# Side-chain replacements in a nanobody against thioredoxin

The starting design is a 126-residue nanobody that finds no well-defined position on its target, a thioredoxin from Paenibacillaceae. All structures and effects described here come from computational prediction, and none has been confirmed by experiment.

Target sequence: MSVQEVNDSTFDSSIAKQGLTLVDFGAVWCPPCKALLPIMDTLSTERGDALRVLKVDCDDSPETASRYGVMSMPTVIVFHDGEPVEKLVGLRPKSAYENVLDKYAVKA

Starting design: QVQLVESGGGLVQPGGSLRLSCAASGFTFSEYEINWVRQPPGKGLEWVSGISGSPDSTTYADSVEGRFTIIRDNDKKMVYLQMTSLKTEDTAVYYCAKDIQFFRIRGGYEVYFGSEGQGTQVTVSS

Structure prediction before any mutation:
Amino acid sequence: MSVQEVNDSTFDSSIAKQGLTLVDFGAVWCPPCKALLPIMDTLSTERGDALRVLKVDCDDSPETASRYGVMSMPTVIVFHDGEPVEKLVGLRPKSAYENVLDKYAVKA
Amino acid sequence: QVQLVESGGGLVQPGGSLRLSCAASGFTFSEYEINWVRQPPGKGLEWVSGISGSPDSTTYADSVEGRFTIIRDNDKKMVYLQMTSLKTEDTAVYYCAKDIQFFRIRGGYEVYFGSEGQGTQVTVSS
Repeated sequence: MSVQEVNDSTFDSSIAKQGLTLVDFGAVWCPPCKALLPIMDTLSTERGDALRVLKVDCDDSPETASRYGVMSMPTVIVFHDGEPVEKLVGLRPKSAYENVLDKYAVKA
Repeated sequence: QVQLVESGGGLVQPGGSLRLSCAASGFTFSEYEINWVRQPPGKGLEWVSGISGSPDSTTYADSVEGRFTIIRDNDKKMVYLQMTSLKTEDTAVYYCAKDIQFFRIRGGYEVYFGSEGQGTQVTVSS
């Protein structure tokens, strides 16, 4: 799987109704947002069909950013079965994202 | 307790060079991106450069790219900022930070970080 870029018009339909979706909220001018991209790419590759990974540009998609209370960047939100279950603010090590994903992954 | 201690600042002439150091403790250093942020006199914070933990990658503000080099030594838990071709505009207090966030504001962005040190003063003047 690869990271899919989404916007205000495609966000809702892109969230997996079952299983895990990882959403990266960032901006092109945001340097730690750029540093997060390789982490997201790696997680997408490692987890394959078990994880959908989305990228939202907060400048292009302000309605989605506002709806989920994204106040600073980067912010990552984990969805499980279509519902937001975790919010990680700021750039975190890959293991932080893995821990959240593992919490929900085997329960399916 | 997380600590990041900056050093190596000083007075230097335009065109000169300086190397800043950041000594880290209290966290798993190799897992975190470390950033340099500066505050010019009478201005807000400006992000300068960042370096990821694992895998390593580096980023630079446009104003310093090609002149500054960020380096990390995971064994020594150190990050350095090698500055060359210094300009008067580079005069600022420089901070290193483990956690950094960008807030969108009117006309740009605002940088926030948990300040763990006093910073180190760099003054570039003829």

Numbering runs sequentially along each chain and follows no antibody scheme. Each candidate is made from the best design so far and compared with it. Replacements are always in the binder, whose variable loops are CDR1, CDR2 and CDR3.

## E31N

In CDR1, E31 becomes a shorter, neutral asparagine; the uncertain starting pose leaves its contacts unknown. The modelled interaction gets weaker, and E31 stays. The candidate cannot be placed reliably either, so no contact explains the decline.

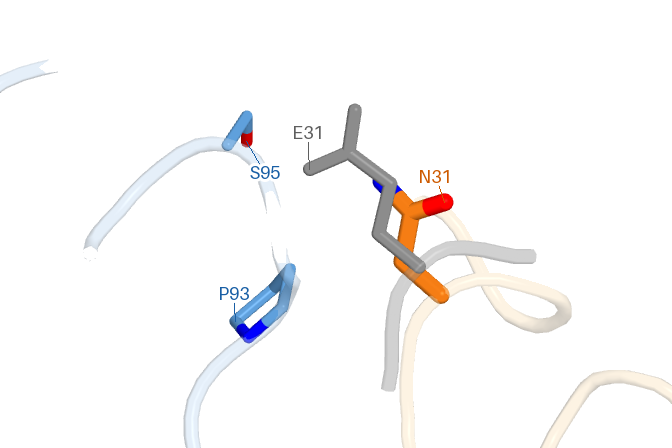
E31N near target P93 and S95, with the old side chain in gray, the new one in orange and target residues in blue. Dashes in these pictures mark polar contacts in a single prediction; the text follows the consensus of the predictions, so the two can differ.

## Y32V and Q101N

This candidate shrinks both Y32 in CDR1 and Q101 in CDR3, neither of which has assignable contacts. The predicted effect is negative, and both replacements are dropped. The pose remains uncertain, and their contributions cannot be separated.

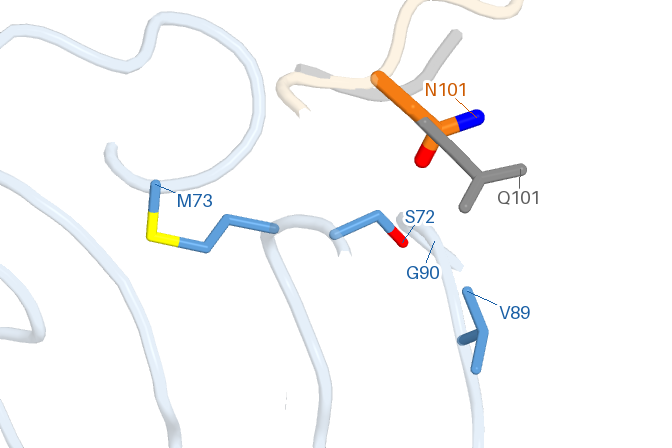
Q101N with target S72, M73, V89 and G90.

## E33M

Methionine replaces the charged E33 in CDR1, whose partners are likewise undefined. The modelled interaction gets stronger, and E33M is carried forward. The binder now has a definite pose, with M33 against target P31, P32 and L91. This nonpolar patch probably suits methionine because burying a carboxylate there would be costly.

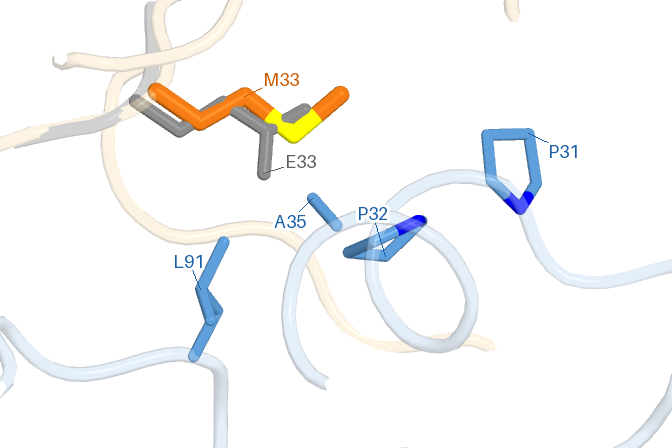
E33M with target P31, P32, A35 and L91.

## F102R

Arginine replaces F102, a CDR3 residue that rests on target W29, C30, P31 and P32 and shares a backbone hydrogen bond with target M73. The predicted effect is strongly negative, so F102 stays. The defined pose is lost, plausibly because this largely nonpolar surface offers a charge little compensation.

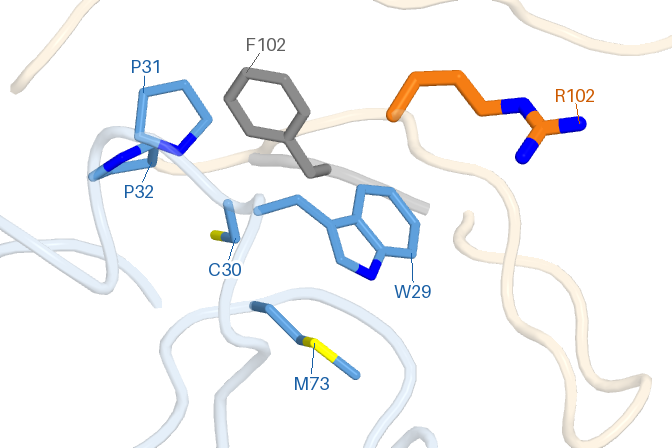
F102R with target W29, C30, P31, P32 and M73.

## Q101V

Binder Q101, which hydrogen-bonds to target S72 and lies against S72 and V89, becomes valine. The modelled interaction is essentially unchanged, and the replacement is not kept. V101 retains only the packing on S72, suggesting that the hydrogen bond adds little net benefit.

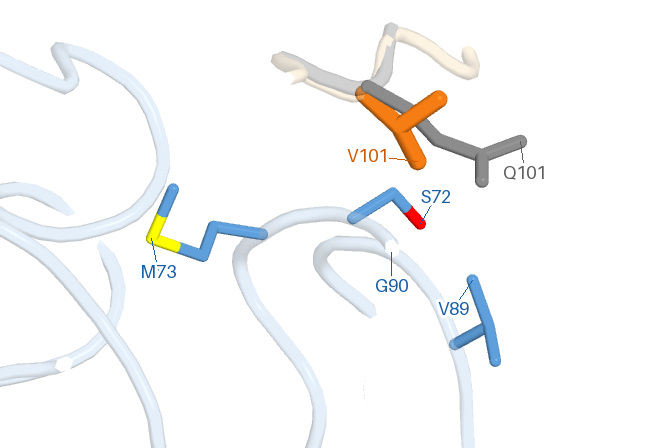
Q101V with target S72, M73, V89 and G90.

## Y109W

Further along CDR3, Y109 contacts target W29 and is exchanged for tryptophan. The predicted effect is positive, making this the best design so far. W109 keeps that contact, reaches target C58 and M73, and hydrogen-bonds to target D59. The larger indole likely fills this site better while offering its NH as a donor.

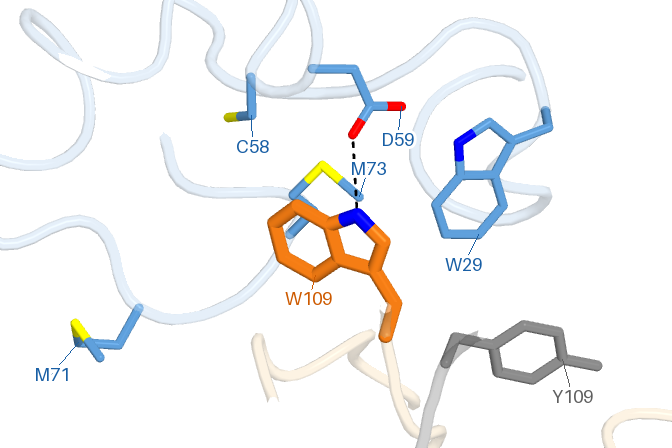
Y109W with target W29, C58, D59 and M73.

## F102L

Leucine takes the place of binder F102, which covers target W29 through P32. The modelled interaction gets much weaker, and phenylalanine is retained. No reliable pose remains. Hydrophobicity alone appears insufficient here, perhaps because a branched chain cannot match a flat ring against tryptophan and proline.

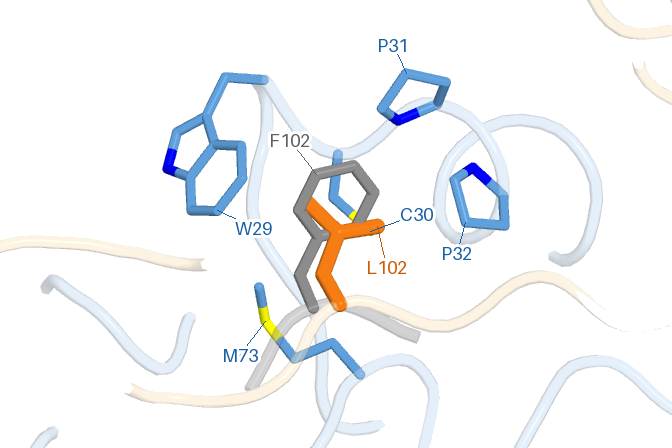
F102L with target W29, C30, P31 and P32.

## F102R alongside W109

With W109 now present, arginine again replaces binder F102 on the target's W29 to P32 stretch. The predicted effect is again strongly negative, and the candidate is set aside. Its placement becomes uncertain, so the added contacts of W109 apparently cannot offset the loss of the ring.

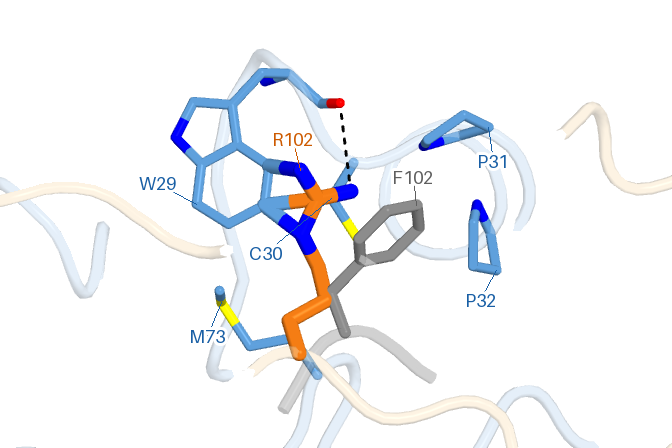
F102R with target W29, C30, P31, P32 and M73.

## E31R

Binder E31, which now lies against target P93, becomes an oppositely charged arginine. The modelled interaction weakens, so E31 remains. R31 only grazes target S95, and losing the P93 contact may account for the decline.

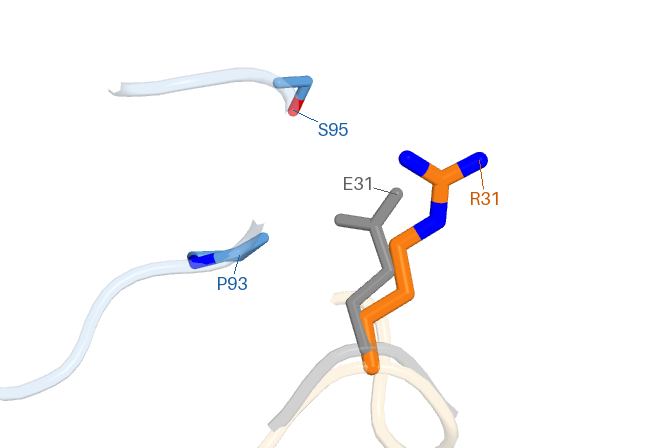
E31R with target P93 and S95.

## F103P

Proline replaces F103, a CDR3 residue resting on target M71 and S72. The predicted effect is negative, and the replacement is discarded. P103 scarcely reaches either partner. Binder F102 gains contact with target M73 and binder W109 with target S72, while binder Q101 loses its packing on S72. Proline's constrained backbone may reshape the loop unfavorably.

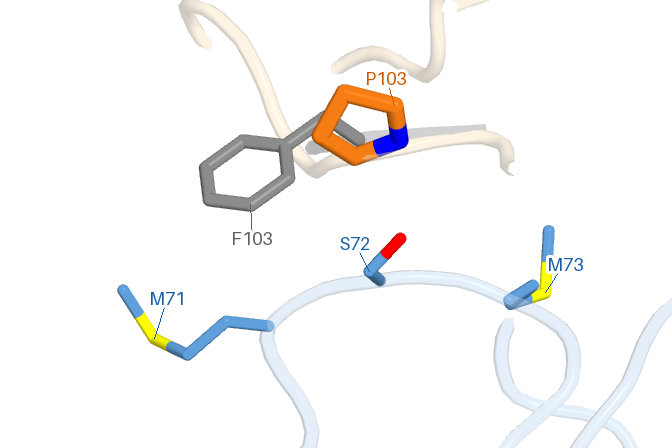
F103P with target M71, S72 and M73.

## Y32D

Binder Y32, which sits against target P93, becomes aspartate. This weakens the modelled interaction, and tyrosine stays. D32 has no consistent partner, and binder E31 and F103 lose contact with target P93 and M71, respectively. The ring's packing on proline probably helps seat the wider interface.

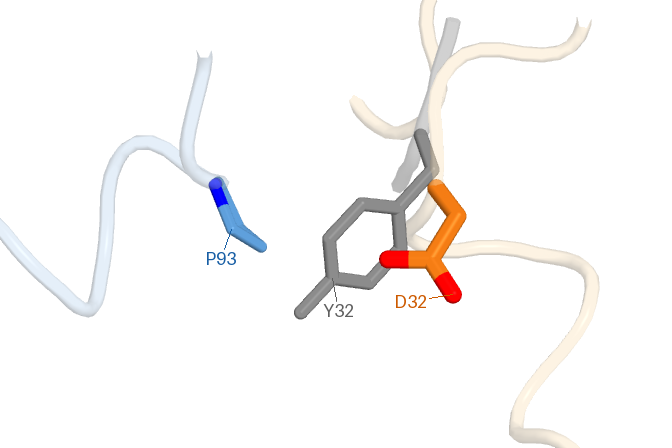
Y32D with target P93.

## I100W

In CDR3, I100 touches target P32 and is enlarged to tryptophan. The predicted effect is large and negative, leaving I100 in place. The binder no longer settles into a clear pose, possibly because there is too little room for an indole.

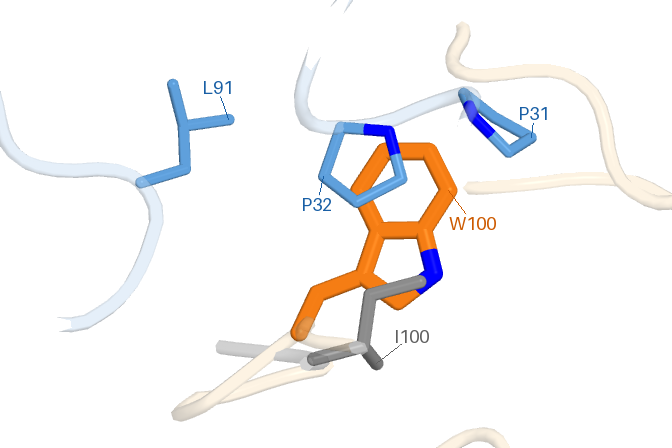
I100W with target P31, P32 and L91.

## F103M

A flexible methionine replaces binder F103 beside target M71 and S72. The modelled interaction gets stronger, and M103 is kept. It contacts only S72, while binder F102 loses its contact with target C30. These contacts do not explain the gain.

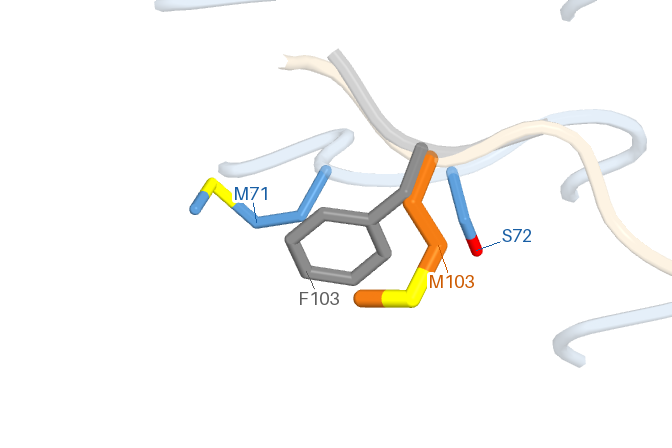
F103M with target M71 and S72.

## Q101G

Glycine removes the side chain of binder Q101, which packs and hydrogen-bonds with target S72. The predicted effect is negative, so glutamine stays. G101 only brushes target P32 and M73, although binder F102 regains target C30 and binder Y112 reaches S72. Since valine is tolerated, lost packing or added flexibility is a likelier cause than the missing hydrogen bond.

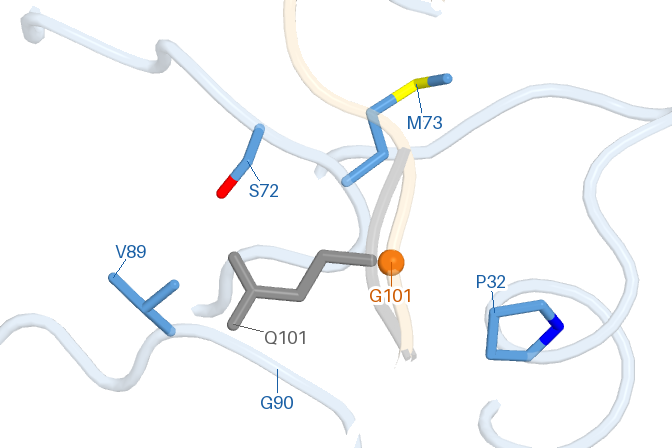
Q101G with target P32, S72 and M73.

## W109Y

Binder W109, now touching target W29, C58, S72 and M73 and hydrogen-bonding to D59, returns to tyrosine. The modelled interaction becomes far weaker, and tryptophan is retained. Y109 reaches only W29, supporting the inference that the indole's breadth and hydrogen bond suit this site.

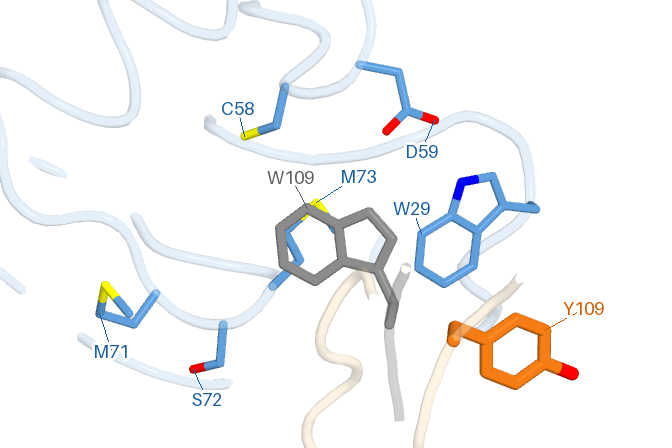
W109Y with target W29, C58, D59, S72 and M73.

## D99W and F102V

In CDR3, tryptophan replaces D99, which has marginal contact with target L91, and valine replaces F102, which covers target W29, P31 and P32. Together they have a strongly negative predicted effect, and neither is kept. The pose becomes undefined. Losing the ring fits the earlier results at position 102, but D99W may also contribute.

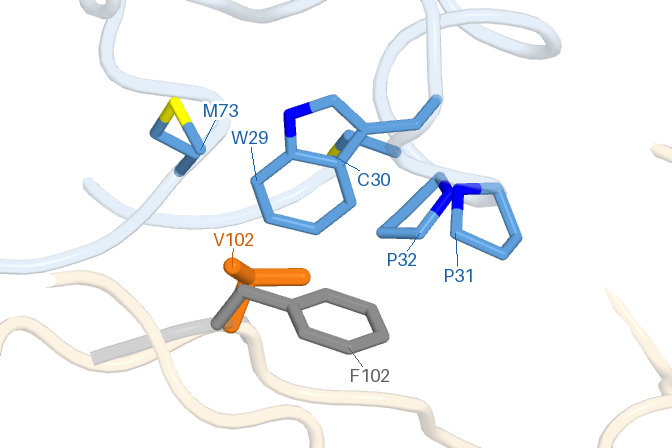
F102V with target W29, C30, P31, P32 and M73.

## Q101V and F102Y

Valine replaces binder Q101 at target S72, while tyrosine replaces binder F102 on target W29, P31 and P32. The modelled interaction strengthens, and both are carried forward. V101 touches S72 without a hydrogen bond, and binder M103 loses its S72 contact. Y102 preserves the ring packing and the backbone bond to target M73. The earlier neutral result for Q101V points toward tyrosine, but that background differs, and the contacts offer no clear explanation.

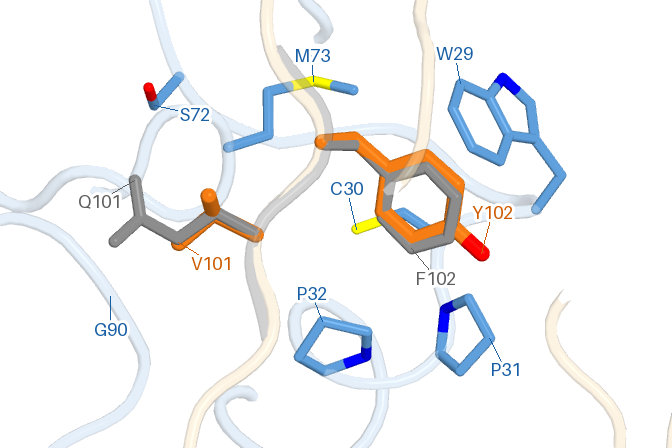
Q101V and F102Y with target W29, P31, P32, S72 and M73.

## W109L

Leucine replaces binder W109, which spans target W29, C58, S72 and M73 and hydrogen-bonds to D59. The predicted effect is sharply negative, so W109 stays. The candidate has no dependable pose, probably because leucine lacks both the broad ring and a side-chain donor.

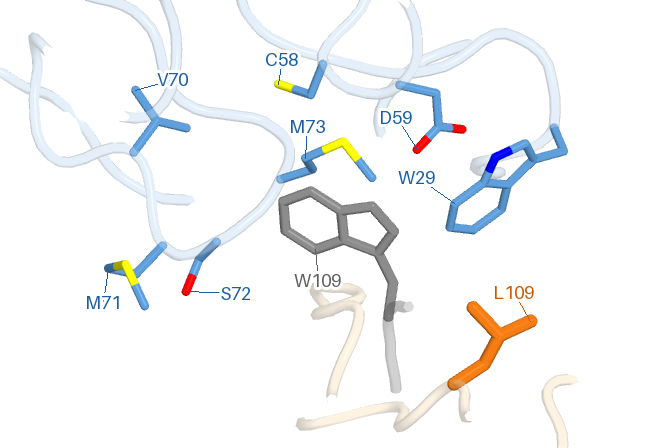
W109L laid onto the earlier design's pose, with target W29, C58, D59, S72 and M73.

## S54D

In CDR2, S54 has no persistent target contact and becomes aspartate. The modelled interaction stays about the same, and serine is retained. D54 also lacks a steady partner, which likely explains why the added charge matters little.

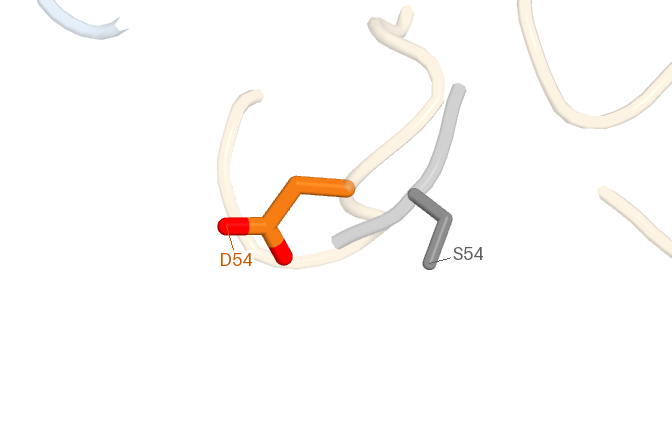
S54D, with no target residue close enough to be drawn.

## The final design

The best design overall combines E33M, Q101V, F102Y, F103M and Y109W. Its modelled interaction is far stronger than that of the start, and its interface is predicted with confidence.

Final sequence: QVQLVESGGGLVQPGGSLRLSCAASGFTFSEYMINWVRQPPGKGLEWVSGISGSPDSTTYADSVEGRFTIIRDNDKKMVYLQMTSLKTEDTAVYYCAKDIVYMRIRGGWEVYFGSEGQGTQVTVSS

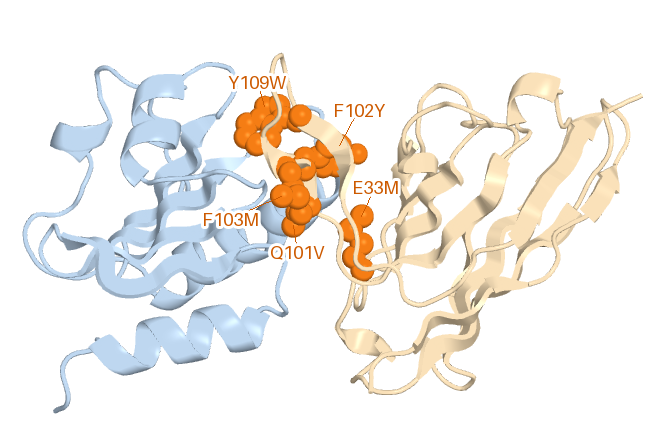
The final complex, with the target in pale blue, the binder in pale orange and side chains that differ from the start as orange spheres.

## What this target wants from a binder

The predictions favor a largely nonpolar interface built around two aromatic residues in CDR3. Binder position 102 suits tyrosine or phenylalanine, lying on target W29, P31 and P32. Position 109 favors tryptophan, which spans target loop residues W29, C58, S72 and M73 and hydrogen-bonds to D59. Backbone hydrogen bonds join binder Y102 to target M73 and binder R104 to target M71.

At the target's helix, methionine is favored over glutamate at binder position 33, where it contacts target P31, P32 and A35, as well as nearby L91. Binder I100 and framework residue W47 cover target P32 and P31, respectively, while binder E31 and Y32 are favored against target P93. Binder position 101 accepts valine or glutamine, and methionine fares best of the residues tried at 103.

The predictions disfavor arginine or leucine at binder position 102, tyrosine or leucine at 109, and tryptophan at 100 most strongly. They also count against glycine at 101, proline at 103, aspartate at 32, and asparagine or arginine at 31.